# Mutating an antibody Fv against a Pseudomonadota host attachment protein

The target is a host attachment protein from Pseudomonadota, or possibly one domain of it.

Target sequence: MTIIYPHTALIGVADGGGAKFFRNPGQGGSLALQAEGDFQPAHGACNSPAGHRPPGEPSKETQEAAFAKQLANELYRRAHIADFAALVLIADPQTLGQIRPSLHKEVQSRMISEHAKTLIKASIKDIERSLS

Starting Fv, numbered sequentially along each chain: VH: QVQLQQSGAELVKPGASVKLSCTPSGFTIRDGGVQWVKQRPEQGLEWIGRIDPLFGIIKYDPKFQGKATITADTSSNTAYLQLSSLTSEDTAVYYCASRVRKSSSSKLSLYWGQGTTVTVSS VL: DIEMTQSPSSLGVSVGEKVTMSCKSSQNLYEGNNDPNFLAWYQQKPGQSPKLLIYWVSTRFSGVPDRFTGTGSGTDFTLTISSVKAEDLAVYYCQQSNYDSSTFGAGTKLELK

Computed backbone of the complex, before any changes:
Amino acid sequence: MTIIYPHTALIGVADGGGAKFFRNPGQGGSLALQAEGDFQPAHGACNSPAGHRPPGEPSKETQEAAFAKQLANELYRRAHIADFAALVLIADPQTLGQIRPSLHKEVQSRMISEHAKTLIKASIKDIERSLS
Amino acid sequence: QVQLQQSGAELVKPGASVKLSCTPSGFTIRDGGVQWVKQRPEQGLEWIGRIDPLFGIIKYDPKFQGKATITADTSSNTAYLQLSSLTSEDTAVYYCASRVRKSSSSKLSLYWGQGTTVTVSS
Amino acid sequence: DIEMTQSPSSLGVSVGEKVTMSCKSSQNLYEGNNDPNFLAWYQQKPGQSPKLLIYWVSTRFSGVPDRFTGTGSGTDFTLTISSVKAEDLAVYYCQQSNYDSSTFGAGTKLELK
């Protein structure tokens, strides 16, 4: 199966605590990724919006679930304004399993591929090789 | 130069139908989709609906259900707004608009057509 | 069905003044939910198509001067022009949008005093 990575694609590489975004300006859909920036979680804000302190520290699993929702919301914000027409997600299976249920249908419809790989610390060349 | 070219002014009789067109220049309606907006004389903007051909999505404001029909022809790269059973309340300027990112290095672009004036008179 | 209420309907100003105008939604446009509604501001001059100023409540569109600021949350949103220029005389519309529909406010007309 050959996947074409158009110029309108957003490539997201994530784990349970962060994400990096890339674009593909390569001609004819060939891979020549450029970094677009990082997306970091709002580490559960120390206090609630009303200044109410939540009970206890959230677990790692709860923090990862919260990040997955934040990332899904960011992708929805971008999809809504047509910041991308195609989406590629790369993350470990557990992180993908947390993101997928939170994705708005407008984002899901733009998904052209998912890759169950841990590449958050990988170089651009390694990411390109993994998508080839 | 206009990035969304709309069809020319229409003078039509009550009870007739009219079909307005909207054609992007330099991008495809598949990528950005098209929204339609009505503005009666000296009045505000009203959202009519949208079409996203890539996703097979057509949405209407309930007020325009049965009045408006939004279509697209990707082979001619043109979106259409058809208005049926015209009355004086349909006299307005009709705009199309599209959000698109033209290249991976460019920012979001939002284009509006120049508007098409529809005048309904006996 | 979400209604957007803008106030005032018109506003007389002098060049250099700070201007604030309001947009209020009938329902919470909570950002960060699974199905958030989005809020934008448009400028329209006589005889012209609308132009996007602000999206996502507070993000300025490309090329928009920094004198334009959007703020707000929930049901209450504000567009501020820190120092009005003659070229800012226009009607300003807020817009809510989501997957299914979109609604414009009735507009605030900014006029020279």
């Amino acid at each position: 199966m050959t996947i074409i990575y158009p110029h309108t694609a957003l490539i997201g590489v994530a784990d349970g605590g962060g994400a990096k975004f890339f674009r593909n300006p390569g001609q004819g859909g060939s891979l020549a990724l450029q970094a677009e920036g990082d997306f970091q979680p709002a580490h559960g804000a120390c206090n609630s919006p009303a200044g109410h302190r939540p009970p206890g520290e959230p677990s790692k699993e709860t923090q990862e679930a919260a990040f997955a929702k934040q990332l899904a919301n960011e992708l929805y914000r971008r999809a809504h304004i047509a910041d991308f027409a195609a989406l590629v997600l790369i993350a470990d299976p557990q992180t993908l399993g947390q993101i997928r249920p939170s994705l708005h249908k407008e984002v899901q419809s733009r998904m052209i591929s998912e890759h169950a790989k841990t590449l958050i610390k990988a170089s651009i060349k390694d990411i390109e090789r993994s998508l080839s | 130069q206009v990035q969304l070219q709309q069809s020319g002014a229409e003078l039509v009789k009550p009870g007739a139908s009219v079909k307005l067109s909207c054609t992007p220049s330099g991008f495809t309606i598949r990528d950005g989709g098209v929204q339609w907006v009505k503005q009666r004389p000296e009045q505000g903007l009203e959202w009519i609906g949208r079409i996203d051909p890539l996703f097979g999505i057509i949405k209407y404001d309930p007020k325009f259900q049965g009045k408006a029909t939004i279509t697209a022809d990707t082979s001619s790269n043109t979106a259409y707004l058809q208005l049926s059973s015209l009355t004086s309340e349909d006299t307005a300027v009709y705009y199309c608009a599209s959000r698109v990112r033209k290249s991976s290095s460019s920012k979001l672009s939002l284009y509006w057509g120049q508007g098409t004036t529809v005048t309904v008179s006996s | 069905d979400i209604e957007m209420t803008q106030s005032p309907s018109s506003l007389g100003v002098s060049v250099g003044e700070k201007v604030t105008m309001s947009c209020k939604s009938s329902q919470n446009l909570y950002e960060g939910n699974n199905d958030p509604n989005f809020l934008a501001w448009y400028q329209q001059k006589p005889g012209q198509s609308p132009k996007l100023l602000i999206y996502w409540v507070s993000t300025r569109f490309s090329g928009v001067p920094d004198r334009f600021t959007g703020t707000g949350s929930g049901t209450d949103f504000t567009l501020t022009i820190s120092s009005v220029k003659a070229e800012d005389l226009a009607v300003y519309y807020c817009q809510q949008s989501n997957y299914d529909s979109s609604t414009f406010g009735a507009g605030t007309k900014l006029e020279l005093k």

All structures and binding effects described here come from computational prediction, and none has been measured.

1. For heavy R101L + light F38I + light Y55G + light Y99W, the predicted binding call is greatly weakened relative to the starting design, which remains the incumbent. Originally, heavy R101 forms salt bridges with target E36 and D83. Light F38 rests against target Y76, R77 and H80, light Y55 against target I81, and light Y99 against target H104, K105 and E106. The mutant cannot be placed reliably, so the loss of charge pairing and aromatic surface is only a plausible cause.

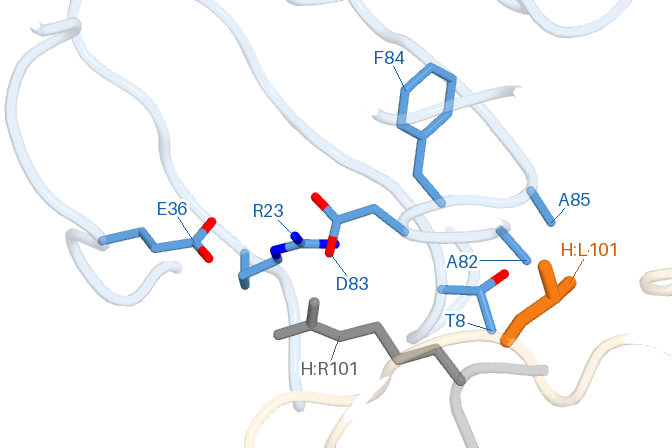
Heavy R101L, with the old side chain gray, the new one orange and target residues, including R23, E36 and D83, blue. In every panel, a dashed line is a polar contact in that particular model; the discussion ignores those that don't recur across predictions.

2. As a variant of the incumbent, heavy F55N + heavy R99K + heavy S105E + heavy S106I is predicted to be a stronger binder, and all four mutations carry forward. In CDR-H2, heavy N55 trades packing against target S109 and R110 for hydrogen bonds to the backbone and side chain of target S109. In CDR-H3, heavy K99 stays against target I81 and adds a hydrogen bond to the target H80 backbone. These bonds may explain the gain, along with new packing of heavy P53 and L54 against target A85. Heavy E105 has no stable contact, and heavy I106 only grazes the target.

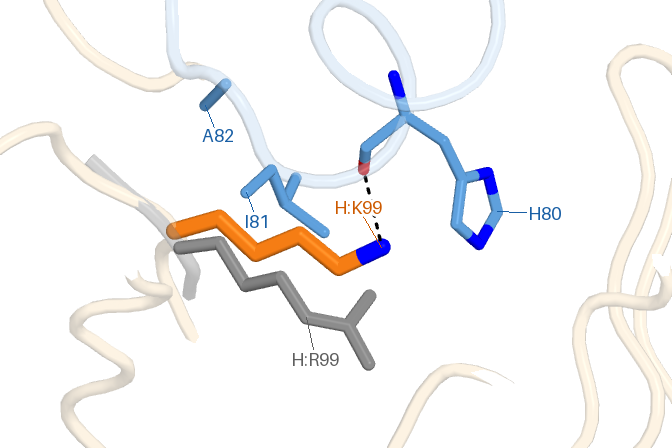
Heavy R99K beside target H80, I81 and A82.

3. Following heavy N55I + heavy I57L + heavy L108V + light Y99L, the modelled complex shows impaired binding, and the incumbent stays. Heavy I55 lies against target S109 and R110, but its side chain cannot hydrogen-bond, and light L99 lets go of target H104 through E106. Heavy L57 reaches target E106 and heavy V108 adds target D83, apparently too little to compensate.

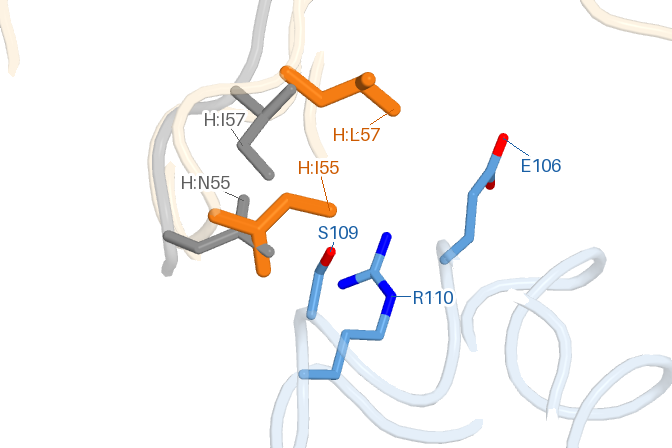
Heavy N55I + heavy I57L with target E106, S109 and R110.

4. If we introduce heavy S104R + light D35S, we expect tighter binding, and this mutant becomes the incumbent. Heavy S104 only brushes target E36, whereas the longer arginine hydrogen-bonds to target Q34. In CDR-L1, light S35 makes marginal contact with target Y76 and H104, where the incumbent's aspartate has no steady partner. Either the new bond or the removal of a negative charge could be responsible.

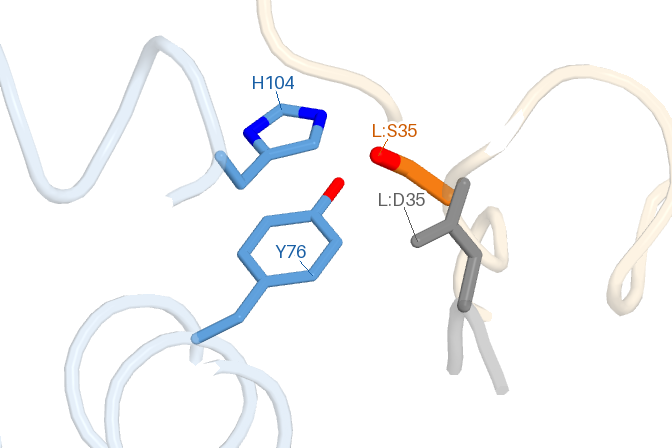
Light D35S near target Y76 and H104, with the old binder superposed on the new pose.

5. The heavy L54G + heavy L108I + light F38W + light S97N mutant is predicted to bind far worse and is dropped. Light W38 keeps only target H80 of the phenylalanine's helical partners, suggesting that the larger ring fits poorly. Heavy G54 has no side chain to cover target A85. Heavy I108 still meets target I81, and light N97 gains a backbone hydrogen bond to target H80 without rescuing the combination.

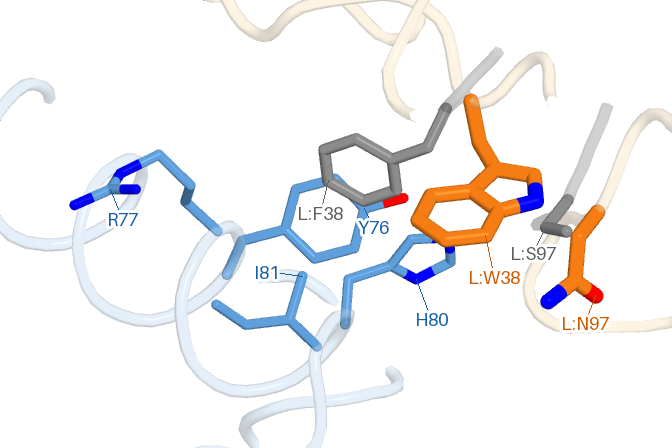
Light F38W + light S97N alongside target Y76, R77, H80 and I81.

6. For heavy K99L + heavy R101H + heavy R104K + heavy L108M, the computed call is much weaker binding, leaving the incumbent in place. Heavy H101 touches target T8 instead of pairing with target E36 and D83. Heavy L99 loses the bond to the target H80 backbone, and heavy K104 the bond to target Q34. Since heavy L99 and M108 both retain packing with target I81, the missing polar interactions are the likelier explanation.

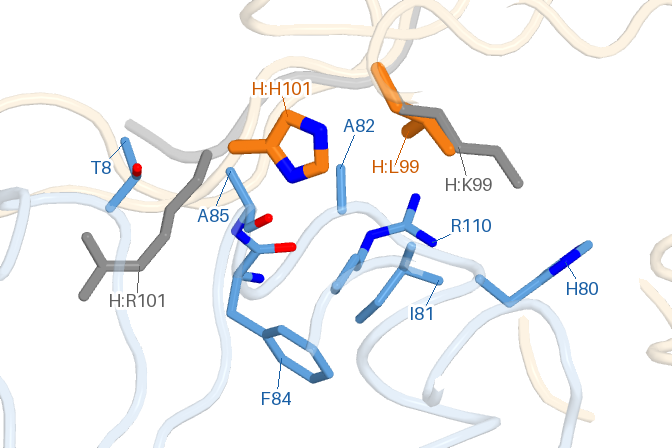
Heavy R101H + heavy K99L near target T8, H80 and I81, with the old binder superposed on the new pose.

7. As a variant of the incumbent, heavy P53A + heavy L54E + heavy K99F + light F38L is a far weaker predicted binder and is not kept. Heavy A53 and E54 largely give up target A85, whose methyl group offers nothing to a carboxylate. Heavy F99 cannot bond to the target H80 backbone, the pose shifts, and heavy N55 loses its bond to target S109. Light L38 keeps the same partners as phenylalanine, so the contacts point more toward the heavy mutations.

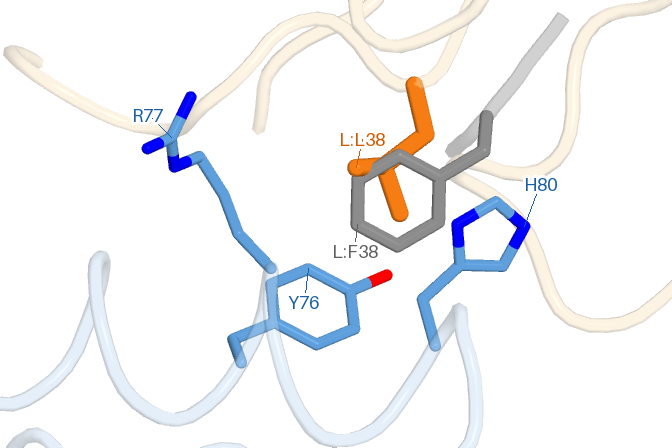
Light F38L with target Y76, R77 and H80.

8. Following light N37Y + light F38S, the complex shows severely impaired predicted binding, and neither mutation is retained. No dependable binding geometry emerges. In the incumbent, light N37 has no stable target contact, while light F38 covers target Y76, R77 and H80. Replacing that ring with a small polar group is the natural suspect, although a bulky tyrosine next door could also disturb the loop.

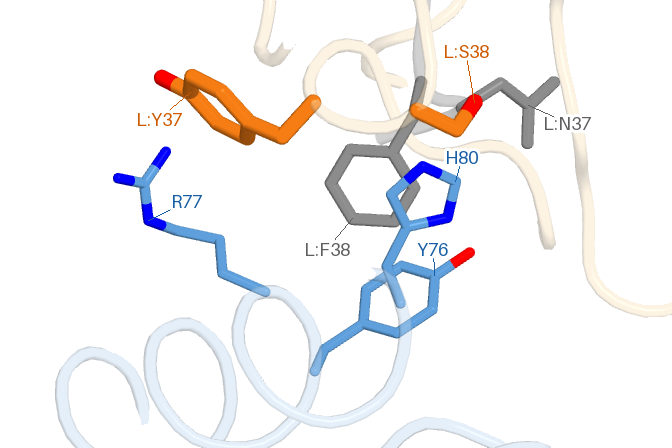
Light N37Y + light F38S, overlaid on the earlier design's pose, near target Y76, R77 and H80.

9. If we introduce heavy D31F + heavy N55I, the prediction is much looser binding, so the incumbent stands. In CDR-H1, heavy F31 packs against target T8 and A85 but forfeits the aspartate's hydrogen bond to target H7. Heavy I55 again sacrifices the bond to the target S109 backbone. Hydrophobic contact seems a poor substitute for these bonds, even with new salt bridges from heavy R50 to target E106 and heavy D52 to target R110.

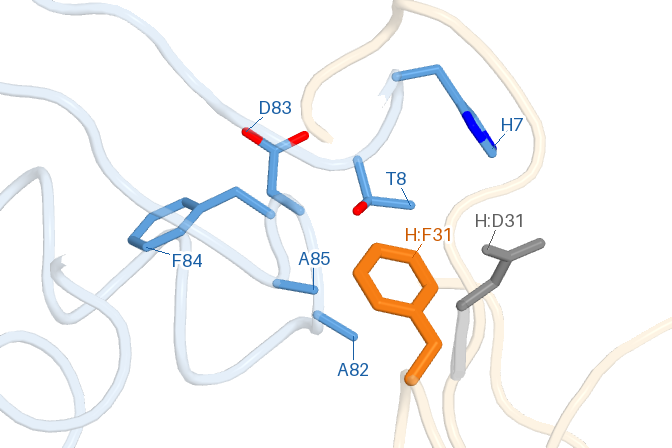
Heavy D31F beside target H7, T8 and A85.

10. The light S35G + light N37D + light Y55V + light Y99W mutant binds worse in the model and is set aside. Light G35 and D37 have no steady partners, and the framework residue light V55 still meets target I81. In CDR-L3, light W99 leaves target H104 and K105 for target Y76, A79 and H80, hydrogen-bonding to the tyrosine. However, the pose moves, and heavy N55 and K99 both lose their bonds to the target backbone. A local gain may thus come at the expense of the other chain.

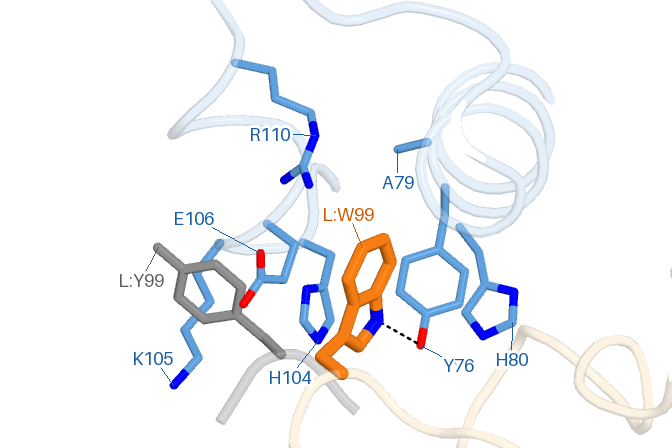
Light Y99W among target Y76, A79, H80, H104, K105 and E106.

11. For light F38Y + light Y99L, the predicted call is sharply weakened binding, and the incumbent is unchanged. The model finds no trustworthy placement, so the new contacts are unknown. The added hydroxyl on light Y38 might be hard to accommodate against the target helix, and light L99 has already failed to hold target contacts in mutant 3. Their effects cannot be separated.

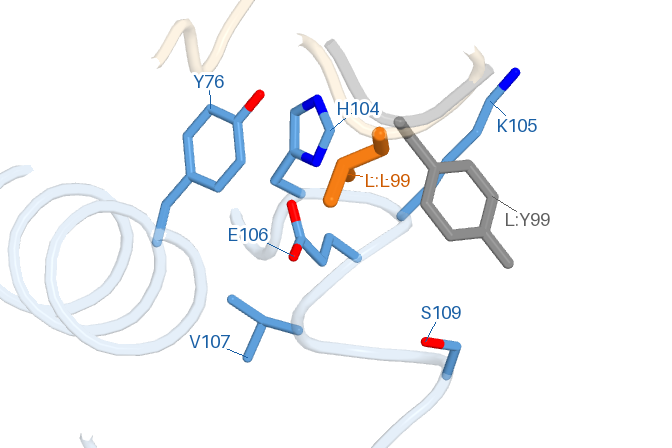
Light Y99L, overlaid on the earlier design's pose, near target H104, K105 and E106.

12. As a variant of the incumbent, heavy G33S + heavy D52L + heavy L54F + light Y30Q is computed to be a stronger binder and takes its place. Heavy F54 extends the leucine's contact with target A85 to target P6 and A86, a nonpolar patch suited to a broad ring. Heavy L52 settles against target R110, where the aspartate has no steady contact. This added packing plausibly drives the gain, as heavy S33 and light Q30 do not engage the target. Elsewhere, heavy R50 pairs with target E106, while light Y99 releases target K105 and E106.

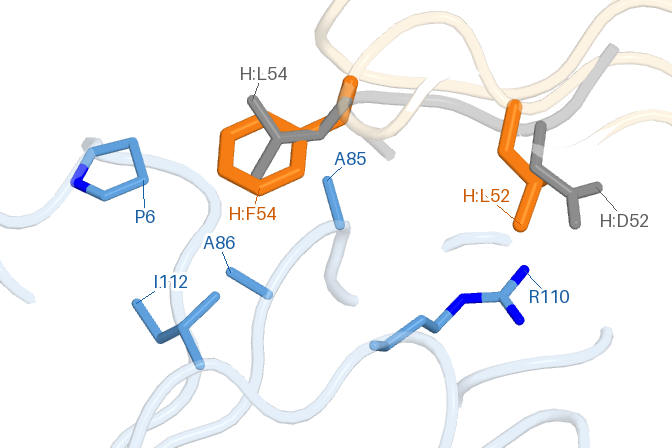
Heavy L54F + heavy D52L with target P6, A85, A86 and R110.

13. Following heavy L52D + heavy F54L + heavy N55F + heavy I106S, modelled binding is greatly impaired, and these reversions to starting residues are discarded. Heavy L54 covers only target A85, and heavy F55 exchanges the target S109 bond for packing against target A86, R110 and I112. Heavy D52 gains a salt bridge to target R110, and heavy S106 hydrogen-bonds to target R78 and D83. Such polar contacts must compete with water and apparently do not repay the losses, which include the bridge between heavy R50 and target E106.

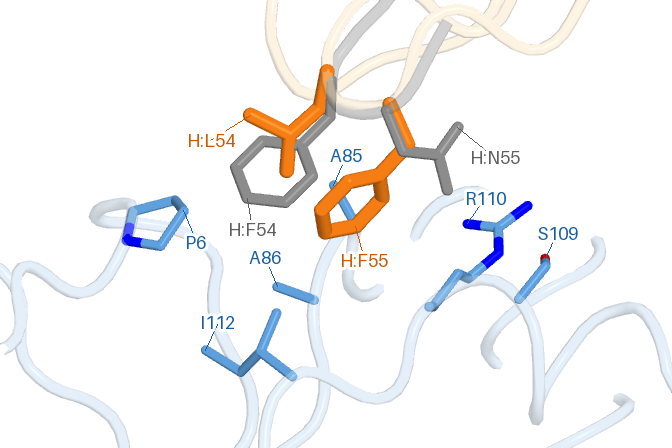
Heavy F54L + heavy N55F near target P6, A85, A86, S109, R110 and I112.

14. If we introduce heavy I106E + light S97V, we expect looser binding, and the incumbent holds. Heavy E106 converts packing against target R78 into a salt bridge, but also sits near target E74, where repulsion may offset the attraction. Light V97 makes fuller contact with target H80. The loss of heavy L52 and I57 packing, and of the bridge from heavy K59 to target E106, may also contribute.

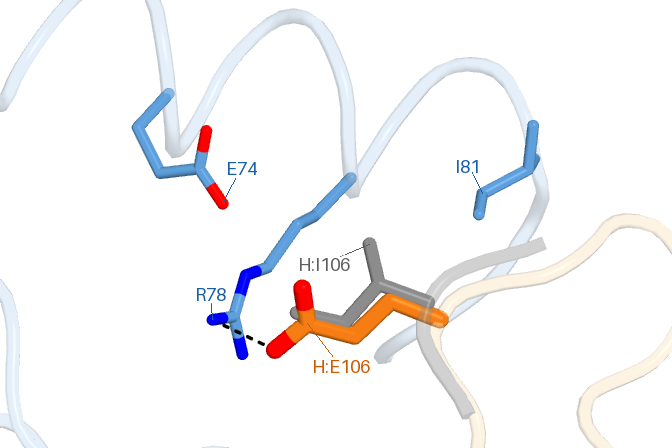
Heavy I106E beside target E74, R78 and I81.

The best design overall is mutant 12, which also carries the mutations of mutants 2 and 4. It is predicted to bind far better than the starting Fv, with a confidently modelled interface.

Final sequence: VH: QVQLQQSGAELVKPGASVKLSCTPSGFTIRDGSVQWVKQRPEQGLEWIGRILPFNGIIKYDPKFQGKATITADTSSNTAYLQLSSLTSEDTAVYYCASKVRKSREIKLSLYWGQGTTVTVSS VL: DIEMTQSPSSLGVSVGEKVTMSCKSSQNLQEGNNSPNFLAWYQQKPGQSPKLLIYWVSTRFSGVPDRFTGTGSGTDFTLTISSVKAEDLAVYYCQQSNYDSSTFGAGTKLELK

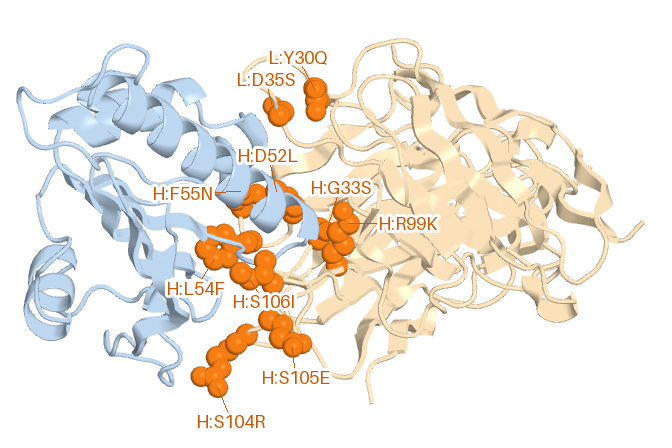
The whole final complex, with the target pale blue, the binder pale orange and side chains that differ from the start as orange spheres.

No mutation is tested alone, so the preferences at individual positions are inferences. Along the target helix from N73 to I81, the predictions favor aromatic and aliphatic cover from light P36, F38, Y55 and W56 and heavy I106 and L108. They also favor two positive side chains: heavy K99, to hydrogen-bond with target H80, and heavy R101, to pair with target E36 and D83.

In CDR-H2, the preferred combination is an aromatic heavy F54 over target P6, A85 and A86, a nonpolar heavy L52 against target R110, and a polar heavy N55 bonded to the target S109 backbone. Further support comes from heavy D31 at target H7, heavy R50 and K59 at target E106, and light D100 at target K105.

The predictions argue against replacing light F38, since every mutant that does so fares far worse. They also disfavor hydrophobic residues at heavy 31, 55, 99 and 101, leucine or tryptophan at light 99, and, more tentatively, an acid near target E74. A new salt bridge is not enough by itself: the one between heavy D52 and target R110 recurs in losing mutants. The favored designs add contacts while preserving the helix packing and the hydrogen bonds to the target backbone.